The starting design is a 123-residue nanobody (VHH) that sits on a largely helical surface of a bacterial HTH hxlR-type domain-containing protein. All structures are model-generated, and all effects on binding are predicted from them rather than measured.

Target sequence: MNIEPVDDRCPVEFAVNMIGGKWKLLIINRLIRHSTIRFNELQKMLDPITHRTLTRQLRELEEAGLINRVTHPVVPPKVEYSLTEKGQSLTSILFQLGDWGAKHM

Starting nanobody: DVQLVESGGGLVQPGGSLRLSCAASGRTFDIVVMGWFRQAPGKEREFIGAILWSNGKTYYALSEYGRFTISRDNSKNTLYLQMNSLRPEDTAVYYCAALVRSGIPLSLQPDYWGQGTLVTVSS

Backbone model:
């Protein structure tokens, strides 16, 4: 039987590990603006992000439960992304972050 | 273009209630999120809350603990802010803001702002 330790994790550190880095909040912001976005459109909006980098960022966001991925069976395959309910809950935080950024630009 | 006009501000006593309105016009089909901000004299503007226009789900700033309620009337393209149990520190200019689908790429700030409506809470 493991004694359950006191959870002293920093909530900010937890959030940074989930949504931090160069690209993740920018991806979420674009998904707030659109109900779905195709991979190629998202890549174009985030230039100069590489295909490989965007693929990795999106997989990490999907693993975190923040986005949905839908692959359409067409040629070439059409892959679309949208926010989950958990991802949508970041809306107020992104508004506040954007407002703070605008004030200090 | 989207135009936002706030109304409903005024003088109210502490403990009172006030309902603000924000009427949207123009390219309202483009609206994705609407929200409320406020700015007290000499202070930075602060976010109050937002509503996702497609499904009506609301999200509030962490500092709001149940006194304010955001709602909408889709048929009138109108956003509301119901403020209860008002305190002198709620005195501010209240702004309506909108995020639109065709807005500036990668921007995290609202694309359109209203002119603001003054709320004064004073005994």

Numbering is sequential along each chain and follows no antibody scheme. Nanobody residues Val33, Phe37, Phe47, Ala50, Leu99 and Pro110 gather around target Phe95, and framework Arg45 forms a salt bridge with target Asp99. CDR3 also reaches the target helix bearing Asn29, Arg33 and His34, where its Asp111 pairs with the arginine. Each variant is compared with the parent sequence, the best design up to that point.

## Variant 1

V33I+P105A+L106V ranks higher than the starting design and becomes the parent sequence. In CDR1, Ile33 keeps the valine's contact with target Phe95 and extends to Thr91 and Ser92, suggesting that the larger side chain fills the space better. In CDR3, Pro105 and Leu106 only graze target Arg30, whereas Ala105 makes a backbone hydrogen bond to it and Val106 rests against it. Binder Ser102 also gains a backbone hydrogen bond to target His34. The gain cannot be assigned to any one substitution.

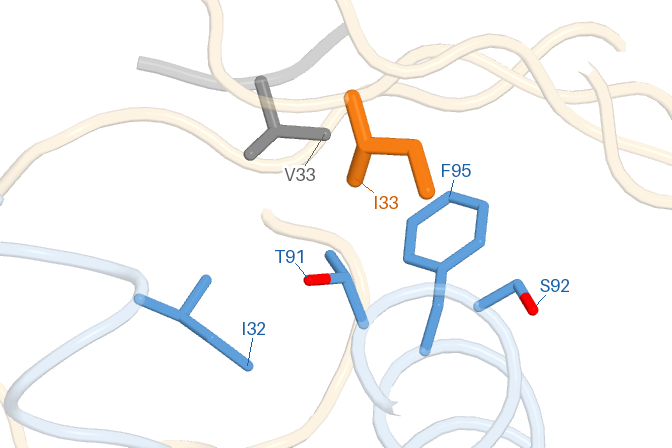
V33I beside target Ile32, Thr91, Ser92 and Phe95, with the old side chain in gray, the new one in orange and target residues in blue. In every panel, a dashed line is a polar contact in that particular model; a bond that most other predictions lack is treated as absent in the text.

## Variant 2

W53L+G103P+S107F comes out behind in the prediction and is not retained. In the parent, CDR2 Trp53 has no consistent partner, while in CDR3 Gly103 lightly touches target His34 and Met45, and Ser107 makes a backbone hydrogen bond to target Arg33. The variant cannot be placed reliably, so its contacts are unknown. A rigid proline or bulky phenylalanine could disturb CDR3, but this is conjecture.

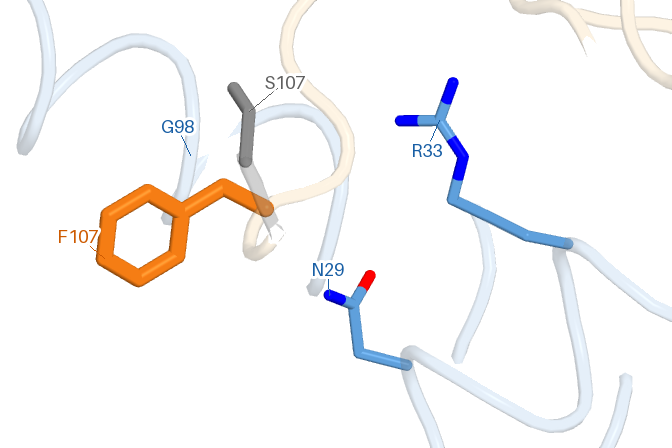
S107F with target Asn29, Arg33 and Gly98.

## Variant 3

P110D, in CDR3, is predicted to stabilize the complex and is carried forward. Pro110 lies against target Phe95 and Asp99, whereas the aspartate has no persistent contact, so the benefit is probably indirect. Binder Ala97 now meets target Phe95, binder Leu99 reaches target Ile32, and the backbones of binder Ser102 and target Arg33 hydrogen-bond to each other. In exchange, binder Val100 and Ser107 lose their backbone bonds to that arginine, and Leu108 leaves target Asn29. Removing the proline ring may let the loop settle differently.

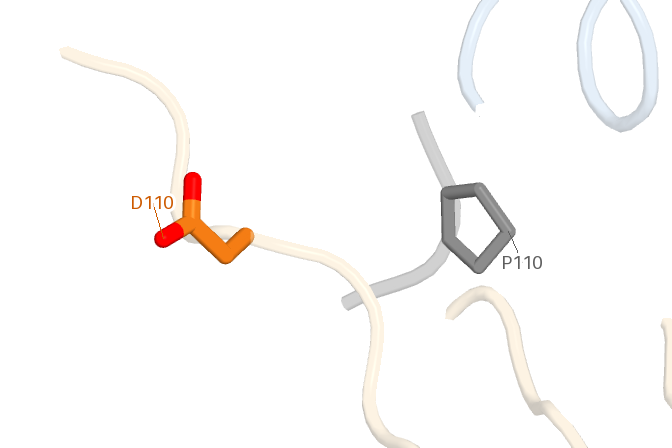
P110D, with the old binder laid onto the new pose and no target residue close enough to draw.

## Variant 4

G103Q+S107K gives a predicted gain, and both substitutions enter the parent sequence. Contacts at these CDR3 positions are unchanged: residue 103 keeps a backbone hydrogen bond to target His34, and residue 107 still only skims target Arg30. The difference appears at binder Ile104, which now lies against target His34 and Glu41. Better seating of this neighbor may explain the result, although neither substitution is tested alone.

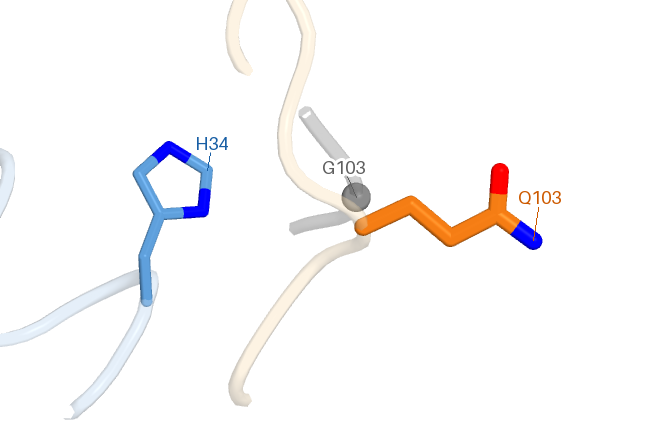
G103Q next to target His34.

## Variant 5

G35L+L99F+R101S ranks far lower, and the parent sequence stands. In the parent, CDR1 Gly35 lies at the edge of target Phe95, CDR3 Leu99 fits against target Ile32, Arg33 and Phe95, and CDR3 Arg101 contacts target Arg33 and Ser35. No dependable pose emerges for the variant. Enlarging two residues near Phe95 may overcrowd the site, and shortening Arg101 may remove support, but these effects cannot be separated.

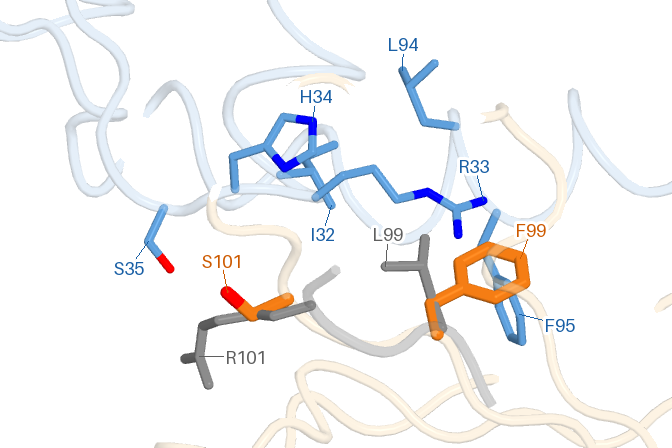
L99F+R101S laid onto the earlier design's pose, with target Ile32, Arg33, His34, Ser35, Leu94 and Phe95.

## Variant 6

The CDR3 combination S102T+I104P+V106G brings a predicted loss and is dropped. Thr102 preserves the serine's backbone bonds to target Arg33 and His34. Pro104, however, only brushes target His34 and Met45, where isoleucine lies against both and Glu41. Gly106 gives up the valine's backbone bond to target Arg30 and its contact with Lys44. Binder Gln103 and Ala105 also lose backbone bonds to the target, which suggests that this stretch loosens.

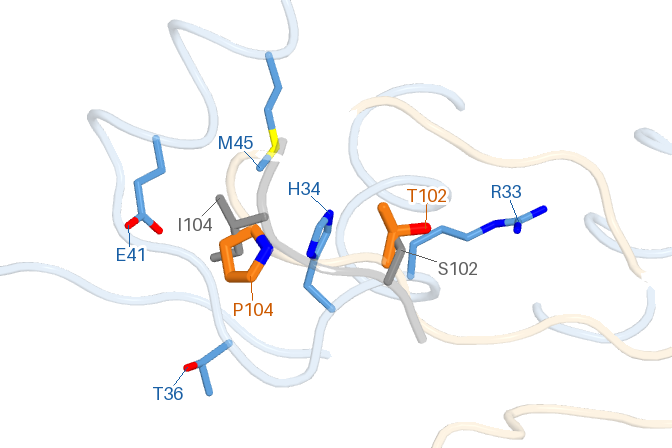
S102T+I104P among target Arg33, His34, Thr36, Glu41 and Met45.

## Variant 7

F29S+S102E comes out ahead in the prediction and becomes the parent sequence. CDR1 position 29 has no lasting target contact with either side chain. In CDR3, Glu102 retains the serine's backbone bonds to target Arg33 and His34, lies against both residues, and adds a salt bridge to Arg33. A longer, acidic side chain suits this basic site and is the likelier source of the gain, though the two substitutions are made together.

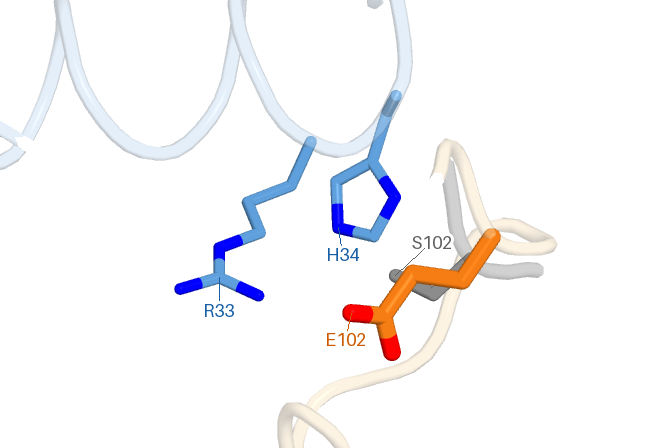
S102E beside target Arg33 and His34.

## Variant 8

V32L+E102Q is predicted to destabilize the complex and is not kept. CDR1 Leu32 makes fuller contact with target Ile32 than valine does. Gln102 keeps the backbone bonds to target Arg33 and His34 but loses the salt bridge and the close fit against both. Because glutamine is about the size of glutamate, the result points to the value of the charge, although a cost from Leu32 is not excluded.

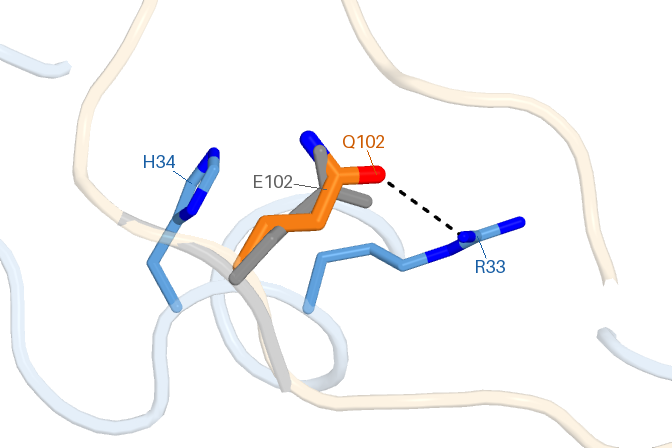
E102Q with target Arg33 and His34.

## Variant 9

I104T alone ranks lower, so isoleucine stays. Its contacts with target His34, Glu41 and Met45 shrink to a glancing touch on His34. Binder Glu102 and Gln103 lose backbone bonds to that histidine, and Ala105 loses its bond to target Arg30. The smaller, more polar threonine appears unable to cover this patch and steady the neighboring CDR3 backbone.

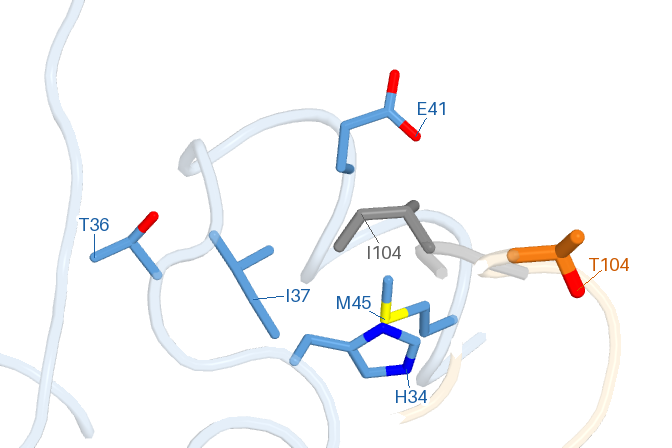
I104T with target His34, Thr36, Ile37, Glu41 and Met45.

## Variant 10

I104L+V106G falls behind the parent sequence in the prediction and is set aside. Neither new residue holds a consistent contact, so position 104 leaves target His34, Glu41 and Met45, and position 106 loses its backbone bond to target Arg30. The binder's Glu102 salt bridge and the backbone bonds of Gln103 and Ala105 also disappear, although Arg101 gains contact with target Arg33. Glycine may make the loop too mobile, but this pair alone cannot distinguish that from an effect of leucine.

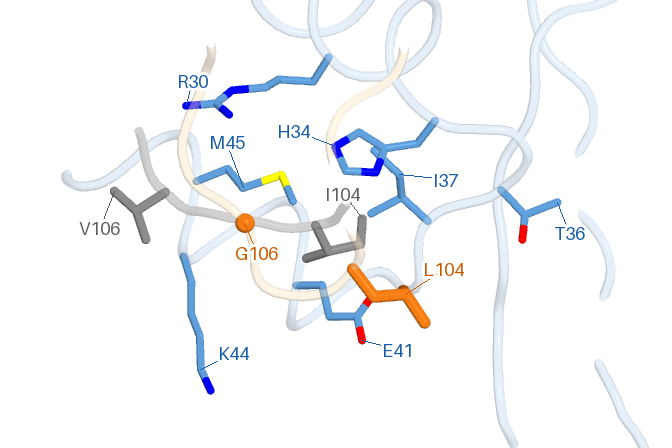
I104L+V106G near target Arg30, His34, Glu41, Lys44 and Met45.

## Variant 11

V106E leaves the ranking essentially unchanged, and valine is retained. Glutamate keeps the backbone hydrogen bond to target Arg30 but forms no salt bridge with it, while binder Gln103 loses its backbone bond to target His34. Position 106 therefore seems not to need a hydrophobic side chain, and a negative charge near a basic residue brings no automatic benefit.

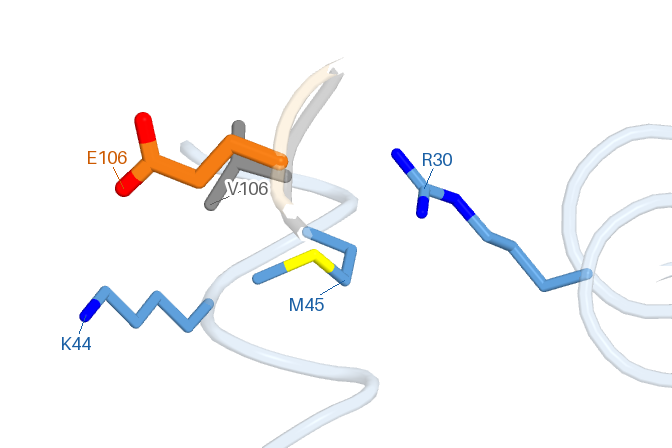
V106E with target Arg30, Lys44 and Met45.

## Variant 12

A predicted loss follows E102W+I104S, which is not adopted. Trp102 lies against target Arg30 and Arg33 and keeps the backbone pairing with Arg33, but loses the salt bridge and the bond to His34. Ser104 retains only a slight touch on target His34. New contacts from binder Val100, Arg101 and Ala105 accompany losses at Gln103, Val106 and Leu108. Added aromatic surface apparently does not make up for losing both the charge and the isoleucine.

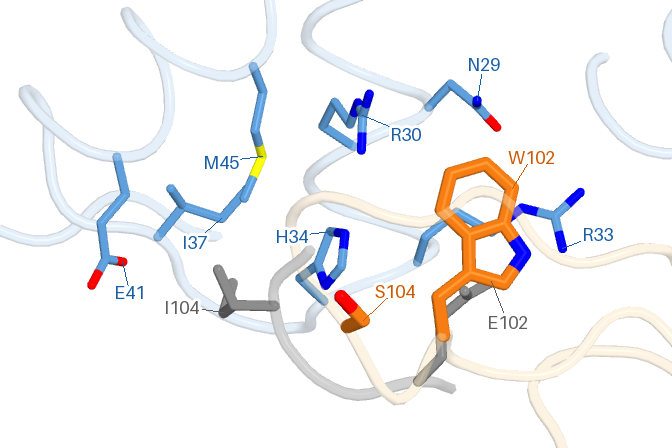
E102W+I104S among target Arg30, Arg33, His34, Glu41 and Met45.

## Variant 13

L99V+L108Y comes out far behind in the prediction, and both CDR3 leucines are kept. The shorter Val99 still meets target Arg33 and Phe95 but no longer reaches Ile32. Tyr108 has no stable contact, whereas leucine rests against target Arg30 and Arg33. Binder Glu102 gains a salt bridge to target Arg30, yet binder Gln103 and Ala105 lose their backbone bonds. One or both leucines probably supply a fit that the replacements cannot reproduce.

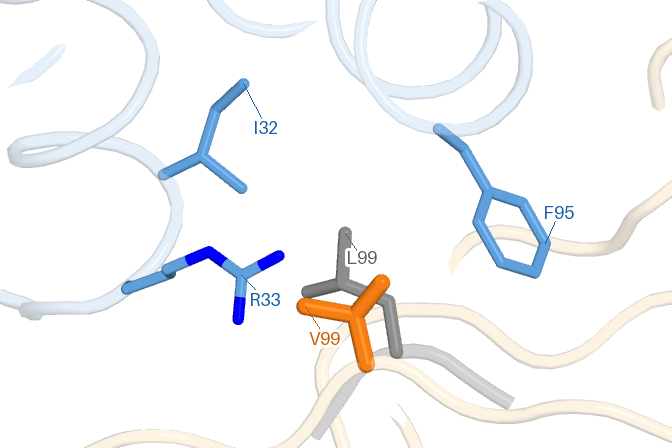
L99V with target Ile32, Arg33 and Phe95.

## Variant 14

D111E is predicted to destabilize the complex strongly and is discarded. Near the end of CDR3, Asp111 forms a salt bridge with target Arg33. Glutamate, one methylene longer, instead lies against target Phe95 and brings its charge close to target Asp99. The binder also loses the Glu102 salt bridge, the Leu99 contact with target Ile32 and the Gln103 backbone bond. Lost ion pairing and charge repulsion plausibly explain why so conservative a substitution costs so much.

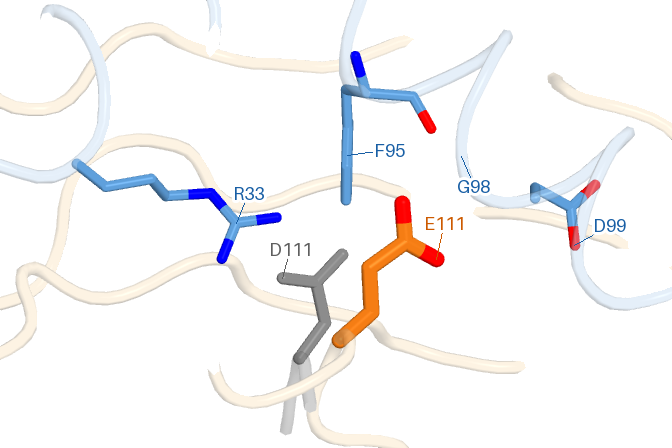
D111E with target Arg33, Phe95, Gly98 and Asp99.

## Variant 15

I104G+A105P ranks lower and leaves the parent sequence in place. Gly104 has no side chain to cover target His34, Glu41 and Met45, and only grazes the histidine. Pro105 trades the alanine's backbone bond to target Arg30 for a faint contact with Met45. Hydrogen bonds from binder Arg101 to target Ser35, and from binder Glu102 and Gln103 to target His34, are also lost. Both the missing side chain and proline's backbone constraint could contribute.

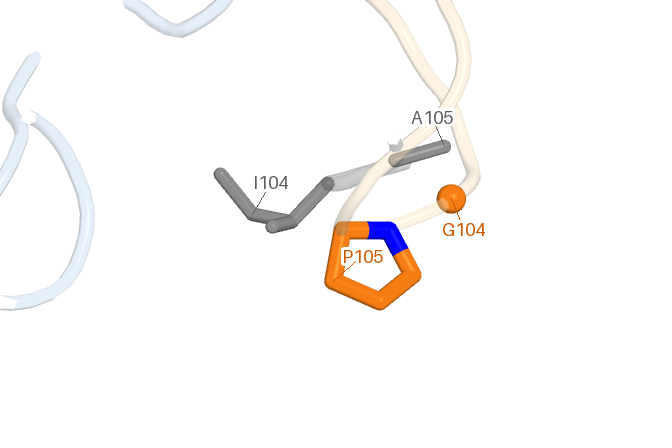
I104G+A105P, with the old binder laid onto the new pose and no target residue near enough to show.

## Variant 16

I104L on its own ranks level with the parent sequence, which keeps isoleucine. Leucine preserves the contacts with target His34, Glu41 and Met45 and adds Ile37, while binder Gln103 loses its backbone bond. Either large aliphatic residue thus appears adequate. The earlier loss with I104L+V106G probably arises from the glycine, alone or in combination with leucine.

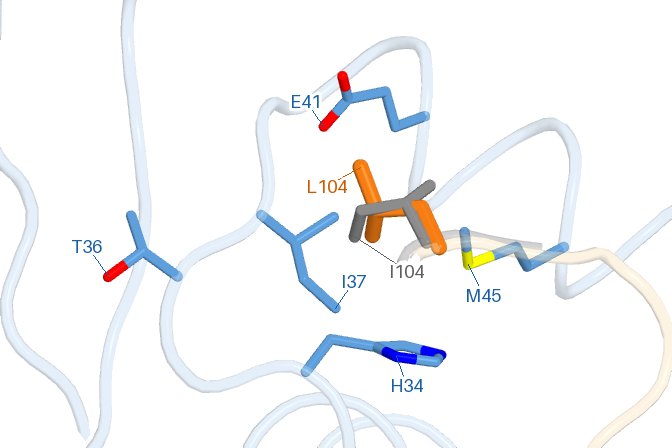
I104L with target His34, Thr36, Ile37, Glu41 and Met45.

## Variant 17

E102K+D111S produces a large predicted loss and is not carried forward. Both acidic partners of target Arg33 are removed. Lys102 keeps only a backbone bond to target His34, Ser111 has no regular contact, and binder Leu99 separates from target Ile32 and Arg33. The lysine may also be repelled by the arginine, consistent with a preference for negative charge here.

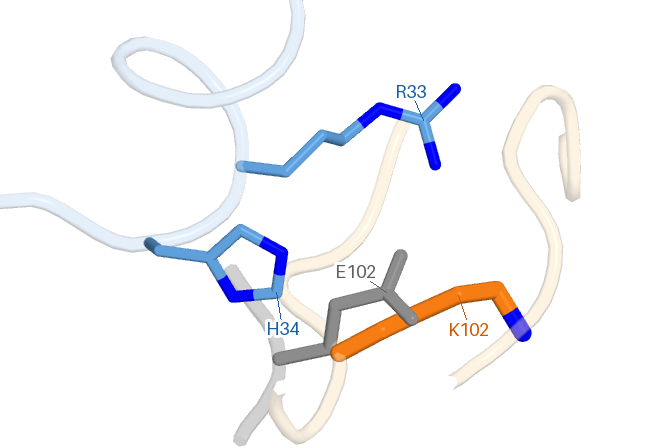
E102K beside target Arg33 and His34.

## Variant 18

With I104G+V106G, the design ranks lower and the parent sequence is retained. Gly104 only skims target His34 and Met45, although Gly106 keeps the backbone bond to target Arg30. Binder Glu102 shifts its salt bridge from target Arg33 to Arg30. It and Gln103 lose their backbone bonds to target His34, though Glu102 gains a different hydrogen bond there. The pattern again suggests that CDR3 sits less well without its aliphatic side chains.

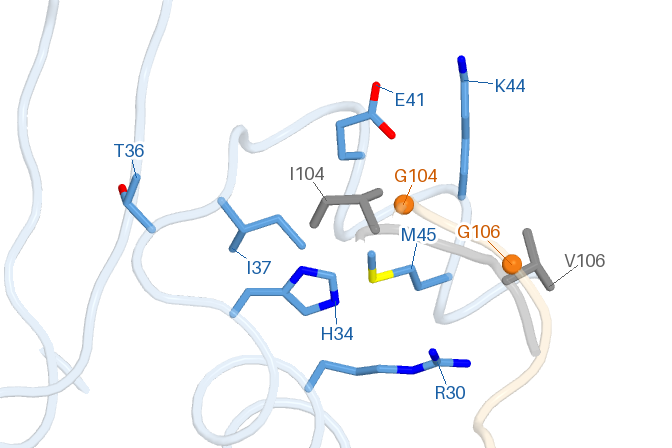
I104G+V106G near target Arg30, His34, Glu41, Lys44 and Met45.

## Variant 19

M34V is approximately neutral in the prediction, and methionine stays. Both side chains at this CDR1 position make only marginal contact with target Phe95. Elsewhere, binder Ile104 gains contact with target Ile37 and binder Ala97 loses contact with target Phe95. Position 34 appears to contribute little directly to the interface.

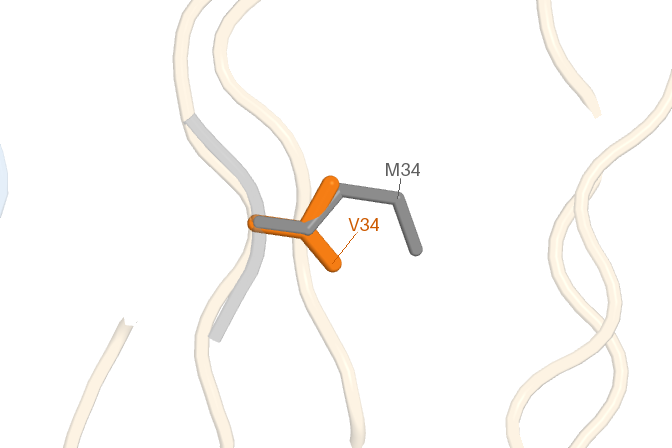
M34V, with no target residue close enough to draw.

## Final design and interface preferences

The best design is variant 7, which carries F29S+V33I+S102E+G103Q+P105A+L106V+S107K+P110D relative to the start. It ranks far higher than the starting design, and its interface is predicted with confidence.

Final nanobody: DVQLVESGGGLVQPGGSLRLSCAASGRTSDIVIMGWFRQAPGKEREFIGAILWSNGKTYYALSEYGRFTISRDNSKNTLYLQMNSLRPEDTAVYYCAALVREQIAVKLQDDYWGQGTLVTVSS

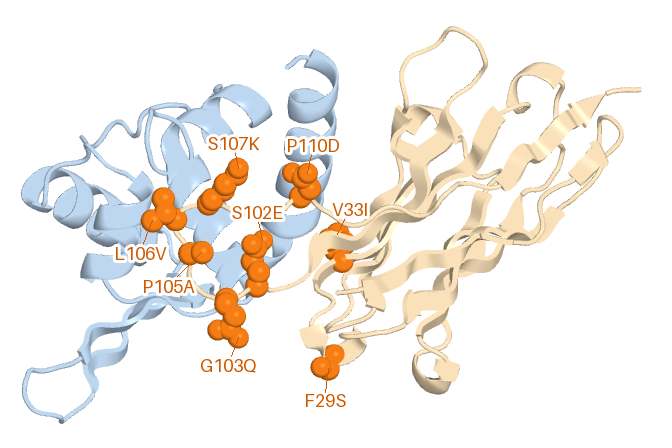
The final complex, with the target in pale blue, the binder in pale orange and side chains that differ from the start as orange spheres.

The predictions favor a closely fitted hydrophobic surface around target Phe95, built from binder Ile33, Phe37, Ala50, Ala97 and Leu99 and flanked by the salt bridge from binder Arg45 to target Asp99. At target Arg33, they favor acidic partners of suitable reach, glutamate at binder position 102 and specifically aspartate at 111, with leucines at 99 and 108 alongside. Binder position 104 is best served by a large aliphatic residue, isoleucine or leucine, against target His34, Glu41 and Met45. The surrounding CDR3 residues supply backbone hydrogen bonds to target Arg30, Arg33 and His34. Binder position 106 accepts valine or glutamate, and aspartate is preferred to proline at 110.

The predictions disfavor lengthening binder Asp111 or placing a small or polar residue at 104. On the evidence of combined substitutions, they also argue against removing the negative charges at 102 and 111, replacing the leucines at 99 and 108, adding bulk at 35, and introducing proline at 103–105 or glycine at 106.